Editing a minibinder against a Bacillota cytoplasmic protein

The target was a cytoplasmic protein from unclassified Bacillota, possibly just one domain of it: MRVAVSVFDLHIPGVTSLKGKRKVIKSLIHRLRNRFNLSVSEIGYQDLWQRAELGMAVVCYNGAGTDSILEQIFTFIEAENGIEIIATRSEHY

The starting design was a 65-residue minibinder: MDLAERYARLSPAGQRAVRFLWRLLPGKSRETRERYFRVFMNNYLGEEEVEKMMKEFLKALEESQ

Modelled complex:
Amino acid sequence: MRVAVSVFDLHIPGVTSLKGKRKVIKSLIHRLRNRFNLSVSEIGYQDLWQRAELGMAVVCYNGAGTDSILEQIFTFIEAENGIEIIATRSEHY
Amino acid sequence: MDLAERYARLSPAGQRAVRFLWRLLPGKSRETRERYFRVFMNNYLGEEEVEKMMKEFLKALEESQ
Repeated sequence: MRVAVSVFDLHIPGVTSLKGKRKVIKSLIHRLRNRFNLSVSEIGYQDLWQRAELGMAVVCYNGAGTDSILEQIFTFIEAENGIEIIATRSEHY
Repeated sequence: MDLAERYARLSPAGQRAVRFLWRLLPGKSRETRERYFRVFMNNYLGEEEVEKMMKEFLKALEESQ
């Protein structure tokens, strides 16, 4: 059994209010939970209009499995219009 | 050193990351390809090595199109 913890630092350039950002991020988190078996939360930049930090954890049978899930998550977020990935940091346990 | 040599020196996880980016980045702007290469590969390589590998990777990707 392996666990991967990952942090995604996101930019949302089309957002013009904190309420607008929170709506986008809440929707993204909901869709991530529907698509993947993961734990996910906004963990940083809660007060910034165009920035969000999402923390997540995934469990798989092995390290290749956690890597595959993280790649699928990256692809999913990258495909979202109006969201840019600024950085990621991942650790495996 | 060329892309093949740099790839061969990566860990299995790093090699997997390069193969993932090879599938992900075609069709994106040069700016987006550079950003995503850095974003993803910083998890596997130091900043200097990411820049060196990115140069060779993007060159090879453009030539394959």

The site comprised a target helix, with acidic Asp67, Glu71 and Glu78 around hydrophobic Leu70 and Phe74, and a neighbouring strand from Ile85 to Ser90. The binder faced it with its second and third helices and the loop between them. All structures and outcomes here came from prediction and interface scoring, not from measurement.

With the starting design as the baseline, the first mutant was K28A, at a binder loop lysine that lay against the target's Glu78 and formed a salt bridge with it. It scored below the baseline and had no reliable predicted pose. Alanine has neither charge nor reach, so losing the ion pair was the likely cost.

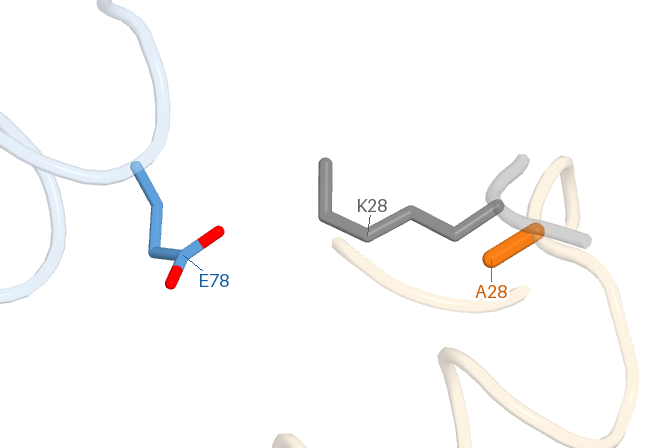
K28A beside target Glu78, with the old side chain gray, the new one orange and target residues blue. Only one of the repeated predictions is pictured each time, with dashes for its possible hydrogen bonds; some don't hold up in repeat predictions, and the text doesn't count them.

R35L changed an arginine on the binder's third helix that only grazed the target's Glu84 and Ile85. The score was about level with the baseline, and the edit was not kept. Leucine rested against Glu84, apparently trading one marginal contact for another.

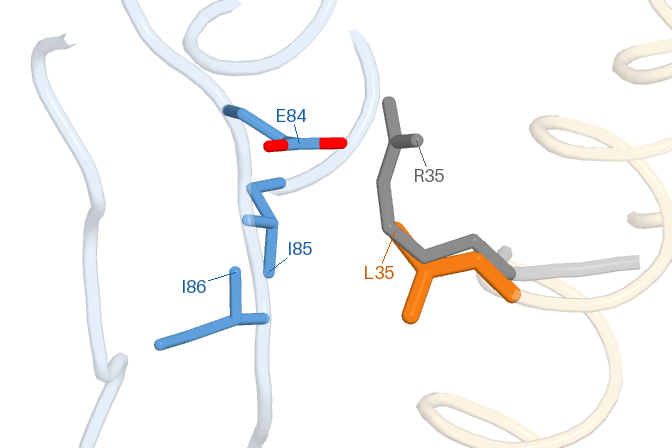
R35L with target Glu84, Ile85 and Ile86.

K28R+Y36K altered the binder's partner for Glu78 along with its Tyr36, which lay against the target's Phe74 and Glu78. The pair was inferior by the score, and its placement was uncertain. Arginine kept the positive charge, so I would suspect the lost aromatic ring at 36, though arginine's different shape could also have mattered.

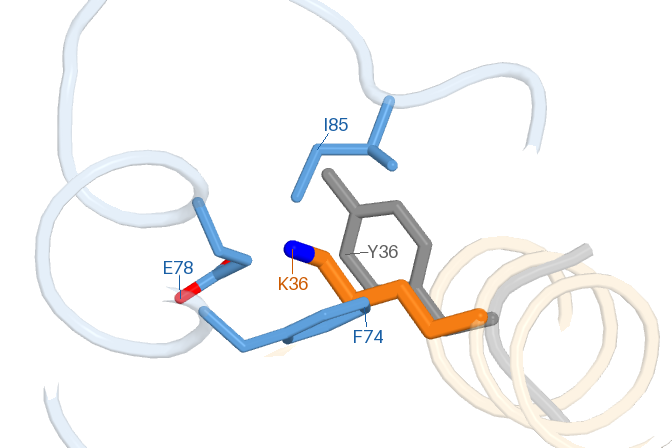
Y36K overlaid on the earlier pose, with target Phe74, Glu78 and Ile85.

F20M+L24A involved the binder's second helix, where Phe20 touched the target's Glu71 and Phe74, and Leu24 also touched Phe74. This mutant fell below the baseline, without a dependable docking. Both edits removed hydrophobic bulk, which probably left the target's ring less well covered.

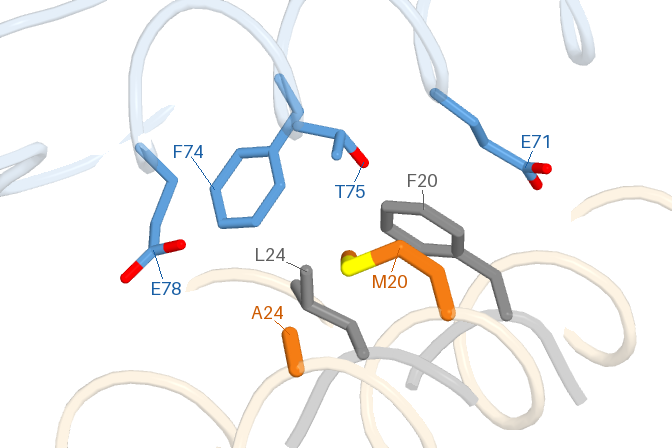
F20M+L24A with target Glu71, Phe74, Thr75 and Glu78.

In R16Q+F40H, the binder's Arg16 had lain along the target's Asp67 and Ser68 and paired with Glu71, while its Phe40 had rested on Phe74. The result was inferior by the score, and the model could not settle on a pose. Glutamine cannot form a salt bridge and histidine is more polar than phenylalanine, so either could have been responsible.

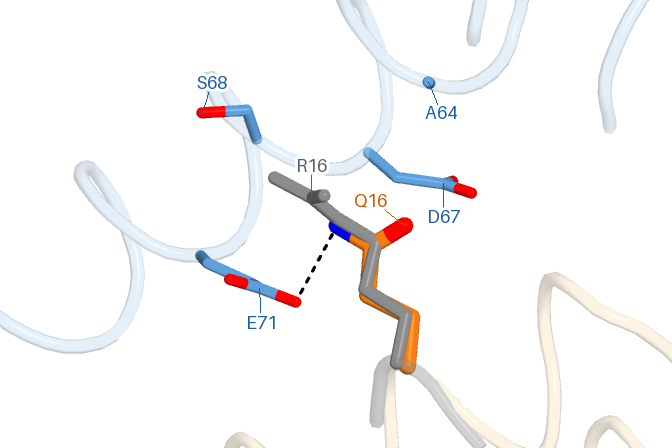
R16Q with target Ala64, Asp67, Ser68 and Glu71.

K28M+R35V replaced the lysine paired with the target's Glu78 and the arginine that brushed Glu84 and Ile85. It scored below the baseline, with no trustworthy complex. Methionine is roughly as long as lysine but uncharged, which again suggested that the charge mattered, although valine is a poor helix former and may have added to the loss.

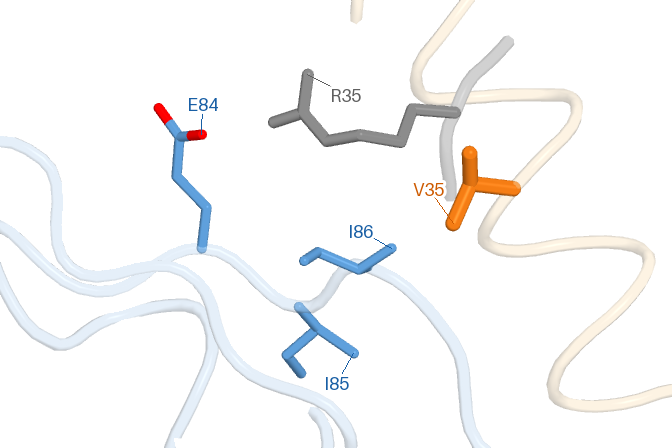
R35V with target Glu84, Ile85 and Ile86.

F20M was then made alone, replacing the binder ring that lay on the target's Glu71 and Phe74. It was inferior by the score and could not be placed with confidence. This edit was therefore harmful even with Leu24 intact, perhaps because a flexible chain matches Phe74 less well than a flat, rigid ring does.

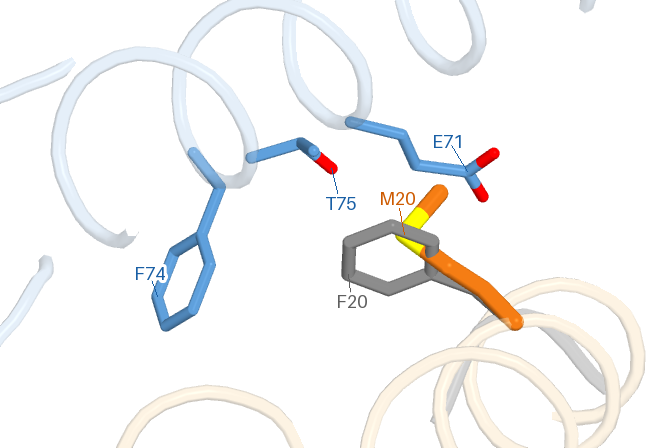
F20M overlaid on the earlier pose, with target Glu71, Phe74 and Thr75.

F20R+R35H exchanged the same ring, along with the arginine at the fringe of the target strand. The score came in below the baseline, and the docking was doubtful. Arginine at 20 might in principle have paired with Glu71, but it also put a charge beside the target's Phe74. That was a plausible cause, though not separable from R35H.

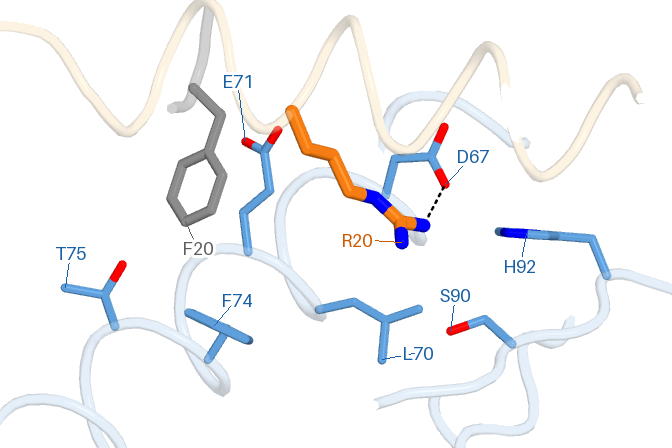
F20R with nearby target residues including Leu70, Glu71, Phe74 and Thr75.

N43D changed a binder asparagine that hydrogen bonded to the target's Thr88 and to the backbone of Ser90. This mutant was inferior by the score and yielded no convincing pose. Aspartate is nearly the same shape, but it lacks the amide's hydrogen bond donor and brings negative charge to an acidic site. Either difference could explain the drop.

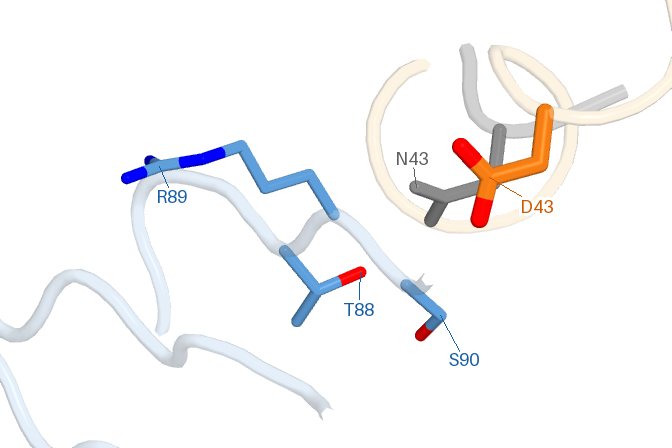
N43D with target Thr88, Arg89 and Ser90.

R35D+N43Y edited both binder residues again, the one skimming the target's Glu84 and Ile85 and the one bonded to Thr88 and Ser90. It scored below the baseline, its position on the target unresolved. Tyrosine was probably too large to reproduce the amide's bonds, and aspartate may have been repelled by Glu84.

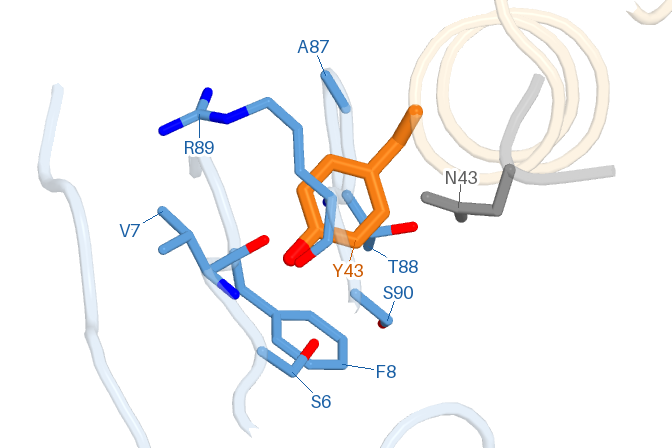
N43Y overlaid on the earlier pose, with target residues including Phe8, Thr88, Arg89 and Ser90.

F20L+L24V swapped two binder residues that touched the target's Phe74, the first of which also met Glu71. By the score it was inferior, and again no pose could be trusted. Both replacements were hydrophobic but smaller, suggesting that this patch needed size and shape as well as a nonpolar surface.

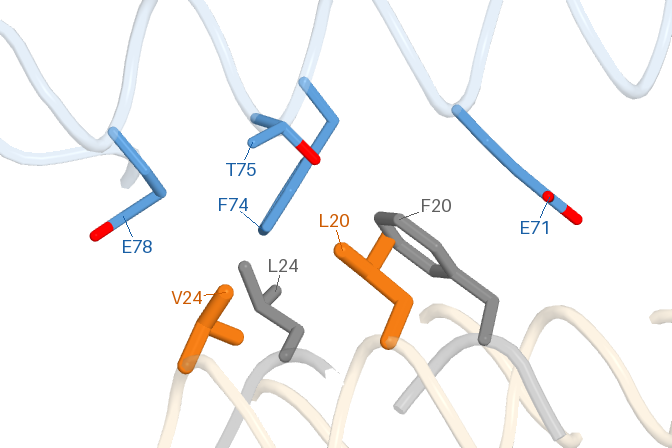
F20L+L24V with target Glu71, Phe74, Thr75 and Glu78.

V39T changed a binder valine that sat against the target's Phe74, Ala87 and Thr88, with a main-chain hydrogen bond to Thr88. It scored above the baseline and replaced it. Thr39 hydrogen bonded to the backbone of Thr88, although valine's packing contacts were lost. Elsewhere, the binder's Arg35 settled against Ile86 and its Tyr36 gained a hydrogen bond to Glu78. Threonine is close to valine in shape, and its hydroxyl probably suited the exposed backbone groups of the strand.

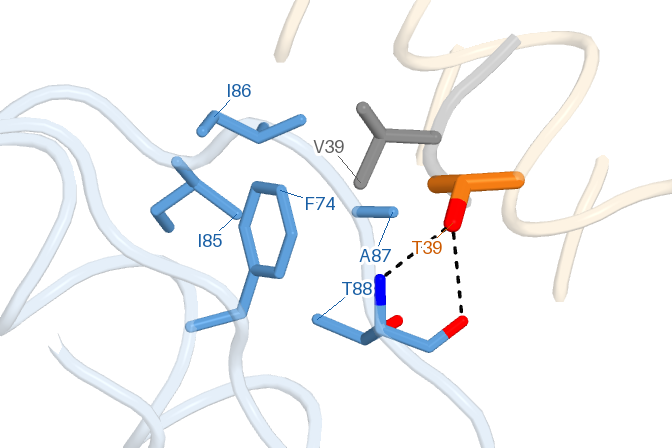
V39T with target Phe74 and Ile85 through Thr88.

On the baseline now carrying V39T, K28Y replaced the lysine that paired with the target's Glu78. The mutant scored far below the baseline and had no credible docking. With both a small and a large neutral residue now unfavorable as lone edits, the missing charge was the simplest explanation.

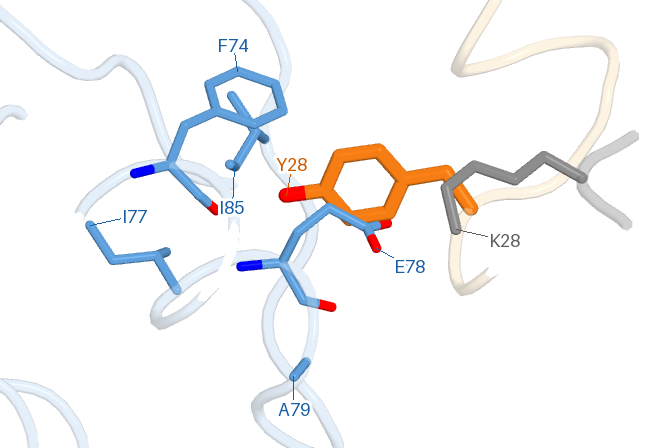
K28Y overlaid on the earlier pose, with target residues including Phe74, Ile77 and Glu78.

S11D+F40W combined an edit at a binder loop serine, which had no persistent target contact, with one at the phenylalanine resting on the target's Phe74. It was far superior by the score and became the baseline. Trp40 spanned Leu70, Glu71, Phe74 and Thr88, while Asp11 made no lasting contact. The binder's Arg23 recovered the salt bridge to Glu71 it had in the starting design, and its Asn43 lay against Ser90 and bonded to that backbone again. The larger ring probably filled the space between the target's helix and strand, but neither edit was tested alone, so Asp11 may have contributed indirectly.

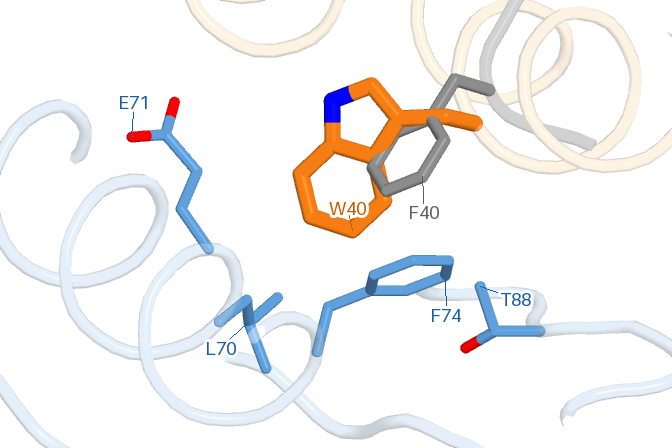
F40W with target Leu70, Glu71, Phe74 and Thr88.

Starting from S11D+V39T+F40W, R16E+Y36R changed the binder arginine that touched the target's Ser68 and paired with Glu71, and the tyrosine that now lay on Phe74, Glu78 and Ile85. The score dropped far below the baseline, and the predicted arrangement was unreliable. Glutamate at 16 would face a like charge, and arginine at 36 gave up the ring, so both were suspect.

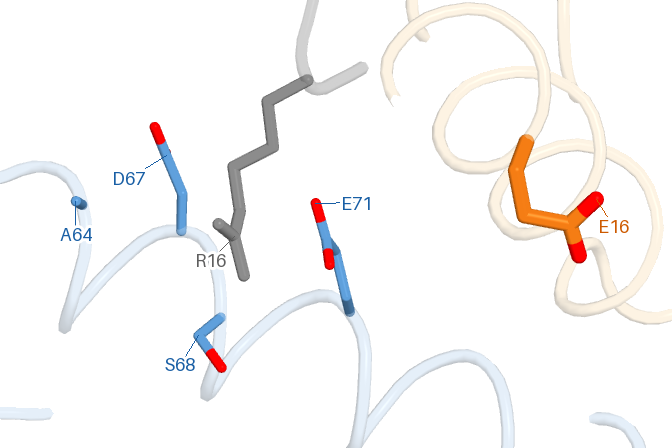
R16E overlaid on the earlier pose, with target Ala64, Asp67, Ser68 and Glu71.

F20I+N43D altered the binder's ring on the target's Glu71 and Phe74 and its amide at Ser90. This mutant was far inferior by the score, with no well-defined pose. N43D had already scored poorly alone, and isoleucine was another non-aromatic residue at 20, so the likely weaknesses were familiar ones.

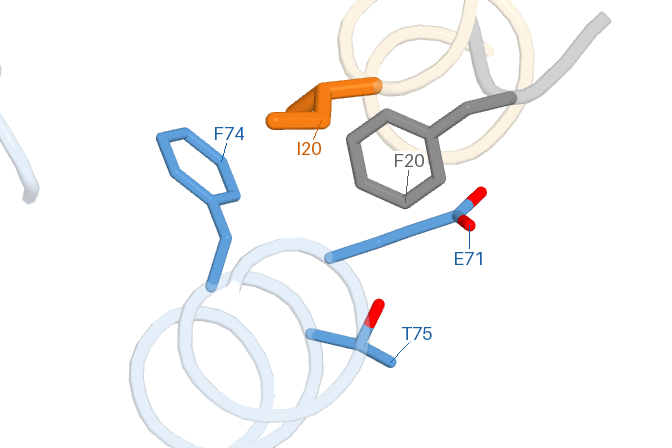
F20I with target Glu71, Phe74 and Thr75.

W40Y+Y44E replaced the binder tryptophan spanning the target's Leu70, Glu71, Phe74 and Thr88, and a tyrosine that lay against Asp67 and hydrogen bonded to it. It landed far below the baseline, and the model gave no firm placement. Tyrosine at 40 offered a smaller, more polar ring, while glutamate at 44 would put one carboxylate beside another. Their shares of the loss could not be separated.

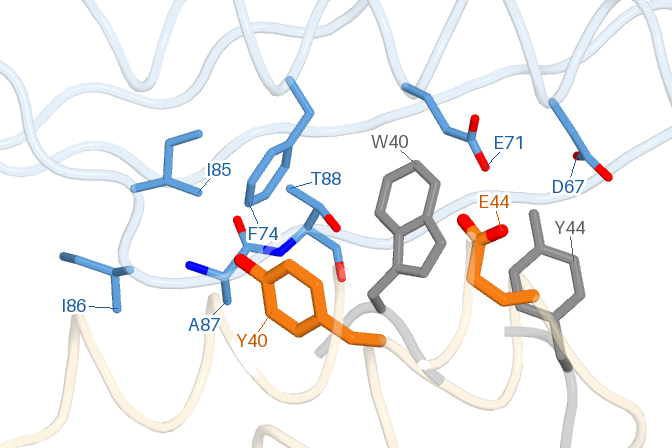
W40Y+Y44E with target residues including Asp67, Glu71, Phe74 and Thr88.

K28Q+Y36V changed the binder's lysine on the target's Glu78 and its tyrosine on Phe74, Glu78 and Ile85. By the score it was far inferior, and its docking remained uncertain. Glutamine is polar but uncharged, and valine is much shorter than tyrosine, so the mutant probably gave up both an ion pair and a broad contact surface.

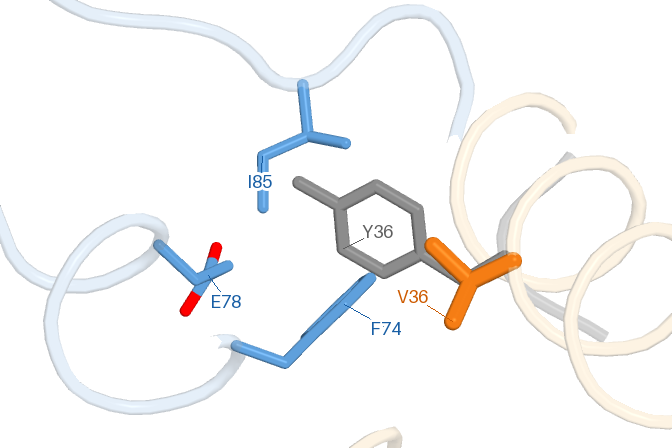
Y36V overlaid on the earlier pose, with target Phe74, Glu78 and Ile85.

The best design overall was S11D+V39T+F40W, which scored far above the start and had a confidently predicted interface: MDLAERYARLDPAGQRAVRFLWRLLPGKSRETRERYFRTWMNNYLGEEEVEKMMKEFLKALEESQ

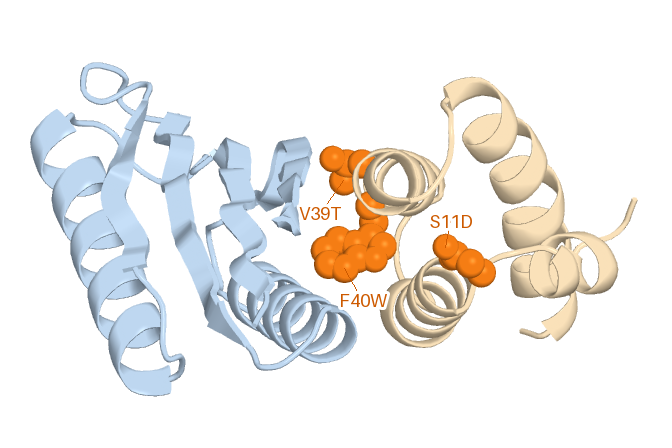
The final complex, with the target pale blue, the binder pale orange and side chains that differ from the start as orange spheres.

The predictions favored a binder that surrounded the target's Phe74 with large hydrophobic side chains: Phe20, Leu24, Tyr36 and Trp40, the last also reaching Leu70 and Thr88. Every mutant that made one of these smaller or charged scored lower, although only at position 20 was that shown by a lone edit.

Around that core, they favored positive charge facing the acidic helix, with the binder's Arg16 and Arg23 on Glu71 and its Lys28 on Glu78, while its Tyr44 hydrogen bonded to Asp67. Along the target strand, they favored compact, neutral polar residues able to bond to backbone, namely Thr39 at Thr88 and Asn43 at Ser90. Binder position 35 was peripheral in the starting design and tolerated leucine there, though its arginine ended up bonded to the backbone of Ile85 and resting on Ile86.

On this computed evidence, the things to avoid were removing the charge at binder position 28, thinning the cover over Phe74, replacing the amide at 43 and, less certainly, pointing acidic side chains at the target's Asp67 or Glu71.